Sequence edits in a minibinder against a bdelloid oxidoreductase domain

Target sequence: MLVFWARILCSYSACSVRASNVKFHPPEDTKVPIVMIAAGTGIAPFRGFIQERAAQFVCGRDIGRTILYYGCRTNEDFLYSDELDKWSKLAAVEVKSIFSREKNDDKKYVQDLLWKDRNEIAKLYSNGARFYTCGSANKLGTSVKTCFIKIIAEIKQCNEVEAGKILEEISLDRYSVDVFT

Starting binder sequence: MLDDRSFTARVGGFVHVRARYFFTDDGRARLFVVAFRDGELVRRIEKERPLNPEEARALVLELLEEVAREYAQ

The target was an oxidoreductase FAD/NAD(P)-binding domain-containing protein from Bdelloidea, possibly a single domain of it, and the binder had 73 residues. Nothing was measured in a laboratory: every structure was computed, and every effect was judged from the predicted interface.

The target site combined a hydrophobic patch (Phe57, Val58, Leu90 and Ala91) with a loop running from Gly60 to Arg65, and included charged residues such as Lys89, Glu94 and Glu120. In the starting model, the binder's second strand lay along the loop, while its third and fourth strands met the patch. Each variant was built on and compared with the baseline, the best design up to that point.

1. Carrying D25N and R30H, the binder was predicted to attach much less firmly. Binder Asp25, in a loop, had rested against target Asn119 and Glu120 near the like-charged Asp117, and binder Arg30, on the third strand, had formed a salt bridge with target Glu94. The variant could not be placed reliably. Losing that bridge may have outweighed any relief of repulsion, and the starting design remained the baseline.

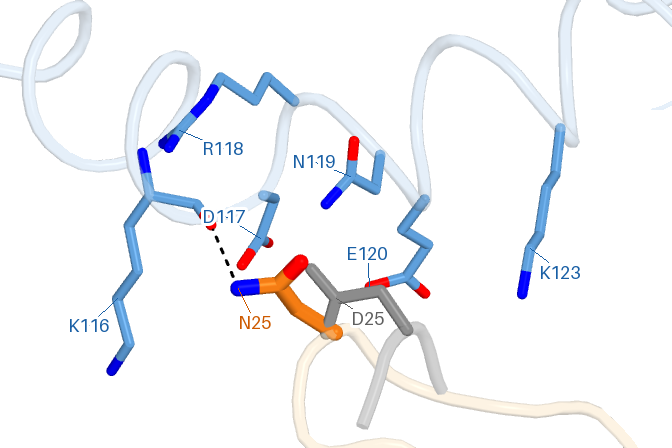
D25N beside target Asp117, Asn119 and Glu120, with the old side chain in gray, the new one in orange and target residues in blue. Only one of the repeated predictions is pictured each time, with dashes for its possible hydrogen bonds; some don't hold up in repeat predictions, and the text doesn't count them.

2. Once R20E and F22W were introduced, the binder was predicted to bind about as before. On its second strand, Arg20 had hydrogen-bonded to the target backbone at Ile63, Gly64 and Ala91, and Phe22 had lain against target Arg65 and Glu94. The binder now sat differently: Glu20 formed a salt bridge with target Arg61 and a hydrogen bond with target Gln56, though close to the target's acidic Glu52, while Trp22 leaned on the same arginine. The new arrangement apparently compensated for the old contacts, but neither edit was kept.

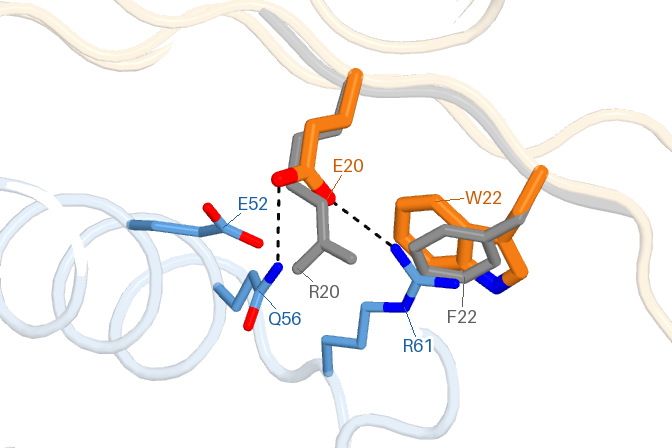
R20E and F22W with target Glu52, Gln56 and Arg61, the old binder overlaid on the new pose.

3. D4K, R18Q and F23W seemed to help binding in the model. Binder Gln18, on the second strand, preserved the arginine's hydrogen bonds to the target backbone at Phe57 and Arg61 but gave up its salt bridge with target Asp62. Binder positions 4 and 23 lost their contacts with target Arg65, while binder His16 gained one with target Cys59. These changes did not clearly explain the gain, although they suggested that a neutral hydrogen-bond donor sufficed at position 18. All three edits entered the baseline.

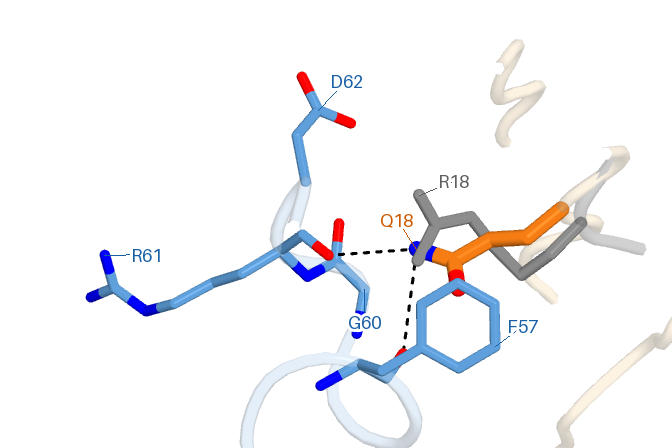
R18Q with target Phe57, Gly60, Arg61 and Asp62.

4. R20A, F22Y and F32E probably impaired binding severely, according to the prediction. Binder Arg20, Phe22 and the third strand's Phe32 had all converged on target Ala91, and no dependable complex emerged after their replacement. Alanine cannot supply arginine's side-chain hydrogen bonds, and glutamate would put a charge against a nonpolar surface, but the individual effects were not separable. The edits were discarded.

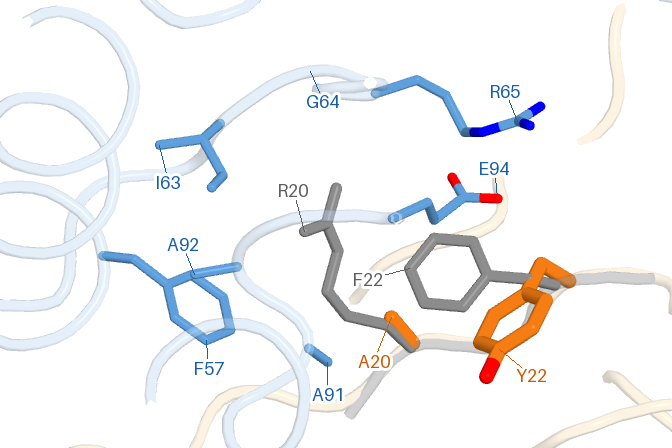
F22Y and R20A overlaid on the earlier pose, with target Phe57, Ile63, Arg65, Ala91 and Glu94.

5. With S6R and L41A, the binder was expected to hold the target far less firmly. Binder Ser6, on the first strand, had made no persistent contact, whereas Leu41, on the fourth, had packed against target Leu90. The variant's position was uncertain. Shortening Leu41 plausibly removed useful hydrophobic contact, though the added arginine could not be excluded as a cause. The baseline was unchanged.

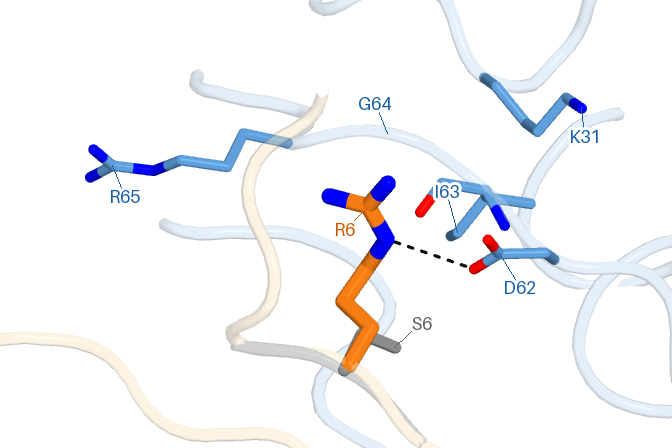
S6R with target Lys31, Asp62, Ile63, Gly64 and Arg65.

6. Once K4E, S6R and F22Y were made, the modelled binding was much looser. Of the three binder residues replaced, only Phe22 had touched the target consistently, at Arg65, Ala91 and Glu94. This pointed tentatively to the tyrosine, but there was no trustworthy arrangement to inspect. The variant was set aside.

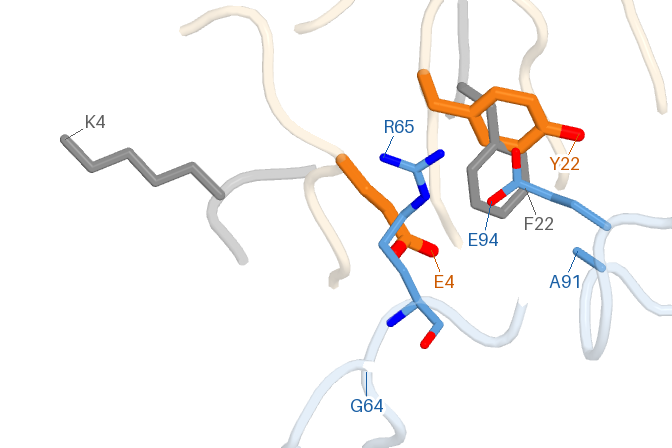
F22Y and K4E overlaid on the earlier pose, with target Gly64, Arg65, Ala91 and Glu94.

7. R10A, F32L and F36V appeared to hurt predicted binding greatly. Binder Arg10 had only grazed target Gly60, but on the third strand Phe32 had covered target Ala91, and Phe36 target Val58 and Leu90. The model did not settle on a placement. Valine may have been too short to replace the ring at position 36, although that edit was not isolated. None of the three was retained.

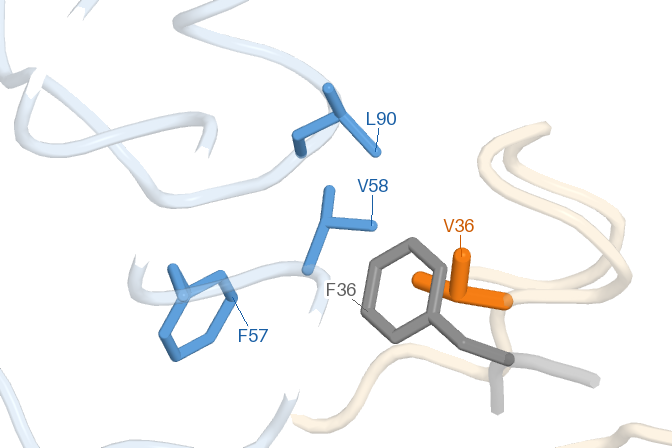
F36V with target Phe57, Val58 and Leu90.

8. F22Y and L41A probably weakened binding sharply, as computed. They altered the binder's contacts with target Ala91, Glu94 and Leu90, and left no reliable pose. Both had appeared in earlier losses, and their pairing indicated that at least one was harmful, whether through the added hydroxyl or the shortened hydrophobic side chain. The baseline stood.

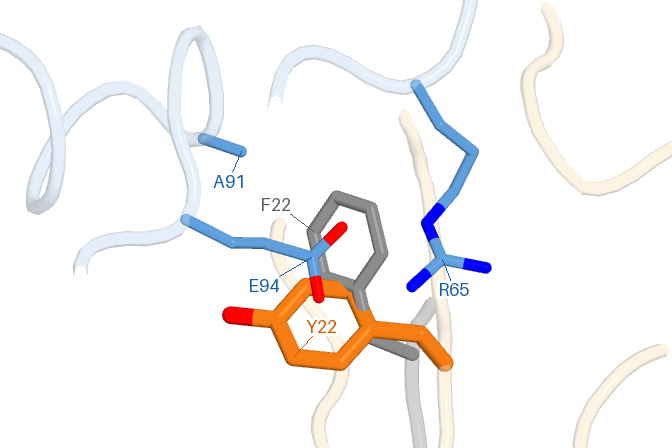
F22Y overlaid on the earlier pose, with target Arg65, Ala91 and Glu94.

9. Carrying S6R and F32I, the binder was predicted to attach more firmly. Unlike the serine, Arg6 reached the target loop, forming a salt bridge with Asp62 and a hydrogen bond to the Ile63 backbone. Binder Ile32 stayed against target Ala91, while binder Val34 and Phe36 gained contacts with target Leu90 and Phe57, respectively. Binder Arg20 lost part of its contact with the loop. The new charge pair and broader hydrophobic packing may both have contributed, and the earlier losses involving S6R now looked more attributable to its companion edits. Both edits were carried forward.

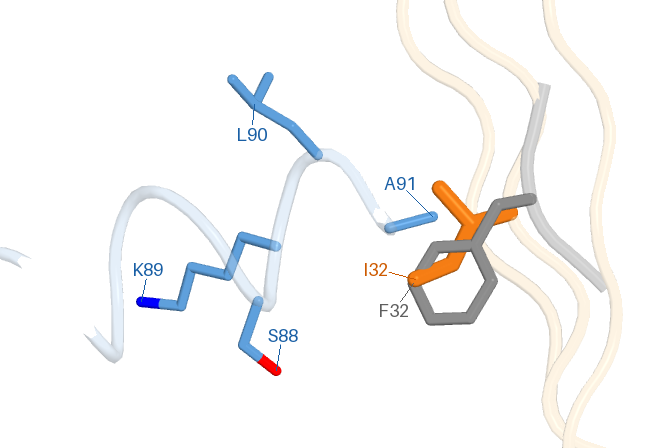
F32I with target Ser88, Lys89, Leu90 and Ala91.

10. Once K4E and T8I were added, the binder bound more tightly in the prediction. Its loop position 4 still had no lasting target contact, and Ile8, on the first strand, only brushed target Gly60, as threonine had. Hydrogen bonds to the target backbone shifted: binder Arg10 gained one to Gly60 and binder His16 one to Phe57, while binder Arg6 and Gln18 lost theirs to Ile63 and Arg61. The benefit may have been indirect, perhaps reflecting isoleucine's preference for strands. This variant became the baseline.

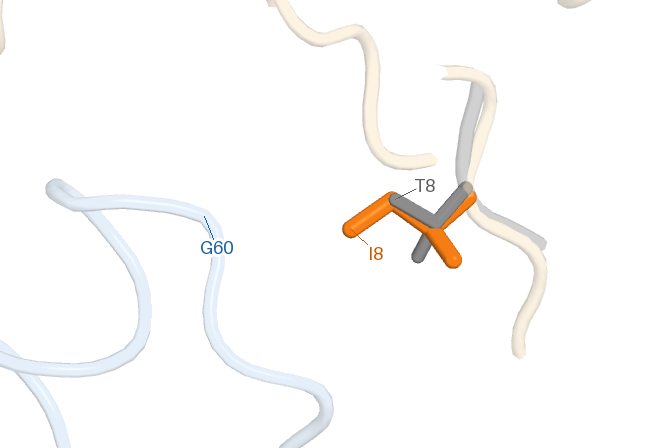
T8I with target Gly60.

11. M1P, F22Y and L41A seemed very damaging to modelled binding. Binder Met1 had scarcely reached target Asn127, whereas Phe22 and Leu41 had both rested on the target's hydrophobic patch. No credible complex was obtained, as in variant 8, so the proline was not needed to explain the result. The edits were dropped.

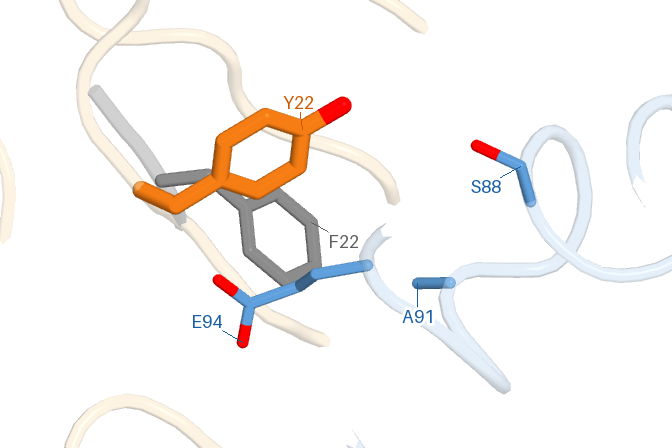
F22Y overlaid on the earlier pose, with target Ser88, Ala91 and Glu94.

12. G12P and K47E probably made no difference to predicted binding. Neither binder position, on the first and fourth strands respectively, maintained contact with the target before or after, which may explain why such marked chemical changes were tolerated. The baseline was kept without them.

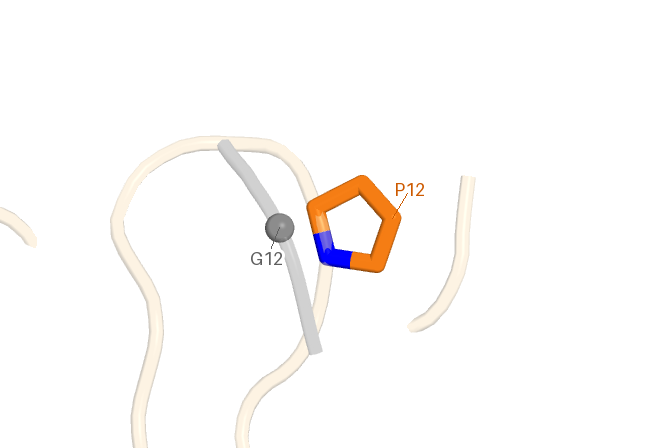
G12P, with no target residue near enough to be drawn.

13. With L2V, R5H and I32R, the binder was expected to attach far less firmly. Binder Leu2 had no steady partner, but Arg5, in the same loop, had formed a salt bridge with target Glu120 despite the target's nearby Arg65 and Lys123. The variant could not be positioned with confidence. Mostly uncharged histidine would weaken that bridge, and Arg32 would bring a long, charged side chain to target Ala91; either might account for the loss. The variant was not adopted.

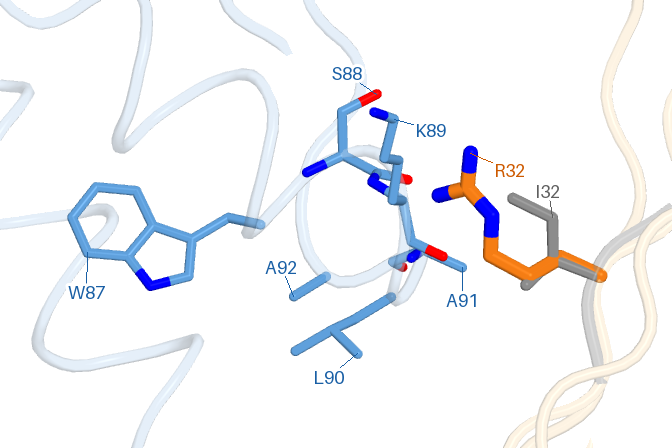
I32R overlaid on the earlier pose, with target Trp87 through Ala92.

14. Once R20L and I32M were introduced, computed binding became much looser. Binder Arg20 had packed against target Phe57 and Ala91 while hydrogen-bonding to the target's Ile63 backbone, and leucine could offer only the packing. Flexible methionine may also have fitted target Ala91 less well than isoleucine. Without a reliable pose, neither explanation could be confirmed, and the baseline remained.

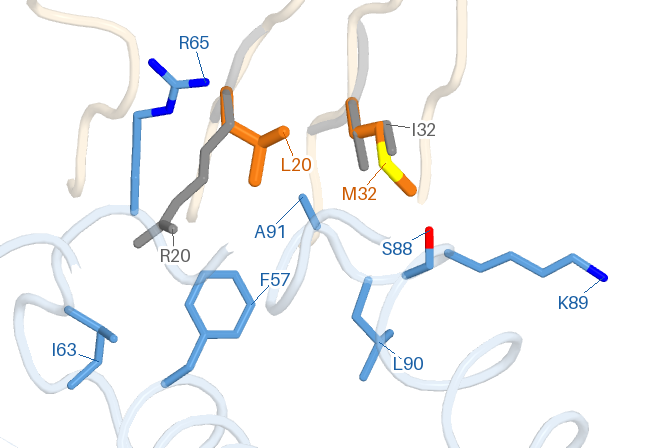
R20L and I32M overlaid on the earlier pose, with target Phe57, Ile63, Leu90 and Ala91.

15. Q18A and F22Y appeared to hurt binding greatly in the model. Binder Ala18 still touched target Phe57 but lost the hydrogen bond to its backbone. Binder Tyr22 kept contact with target Glu94 but not Ala91, and binder Arg20 left target Phe57 while gaining contacts at target Ile63 and Ala91. The missing hydrogen bond and disturbed packing were both plausible causes. Neither edit was kept.

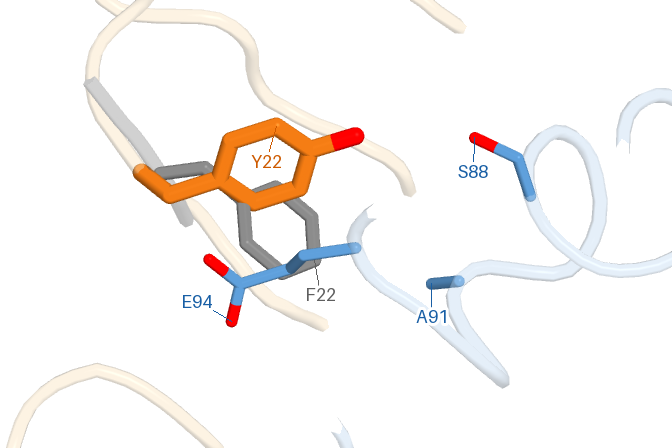
F22Y with target Ser88, Ala91 and Glu94.

16. F22Y, L41A and K47E probably impaired binding severely, by the prediction. Binder Tyr22 again lacked the contact with target Ala91, Ala41 hardly reached target Leu90, and Val34 lost target Phe57. Binder Glu47 made no stable contact and had been tolerated in variant 12, so poorer coverage of the hydrophobic patch was the likelier cause. The edits were rejected.

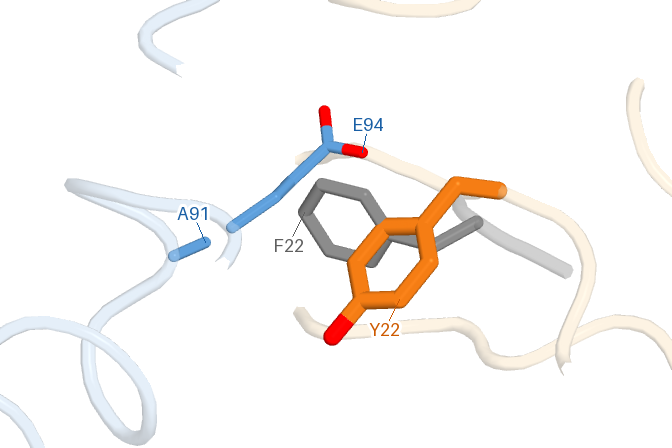
F22Y with target Ala91 and Glu94.

The best design was variant 10, which differed from the start by D4E, S6R, T8I, R18Q, F23W and F32I. Its interface was modelled with confidence, and its predicted binding was far better than that of the starting design.

Final binder sequence: MLDERRFIARVGGFVHVQARYFWTDDGRARLIVVAFRDGELVRRIEKERPLNPEEARALVLELLEEVAREYAQ

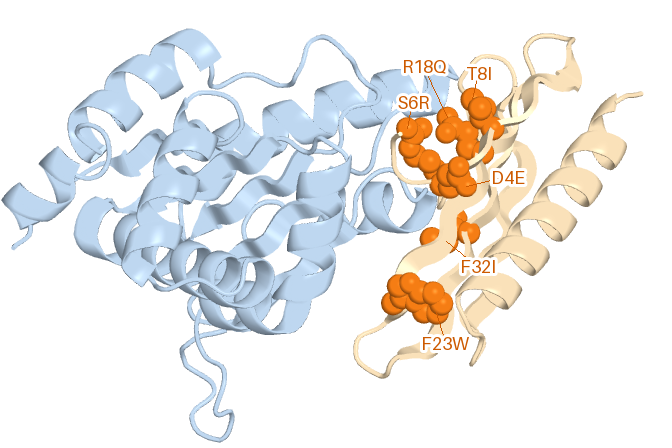
The final complex, with the target in pale blue, the binder in pale orange and side chains that differ from the start as orange spheres.

Overall, the predictions favored a binder sheet that covered target Phe57, Val58, Leu90 and Ala91 with nonpolar side chains: Phe22, Ile32, Val34, Phe36 and Leu41. Beside these, they favored side chains able to hydrogen-bond to the target backbone, namely binder Arg10, His16, Gln18 and Arg20 along target residues 57 to 63, and binder Arg44 at target Lys89. Complementary charges completed the interface, with binder Arg6, Asp3, Arg5 and Asp25 paired with target Asp62, Arg65, Glu120 and Lys116, respectively.

The predictions most consistently disfavored variants with tyrosine at binder position 22 or alanine at 41. They also went against variants that placed a charge at 32, shortened 36, or removed side-chain hydrogen bonding at 18 or 20. Because every variant combined several edits, these preferences remained inferences about individual positions.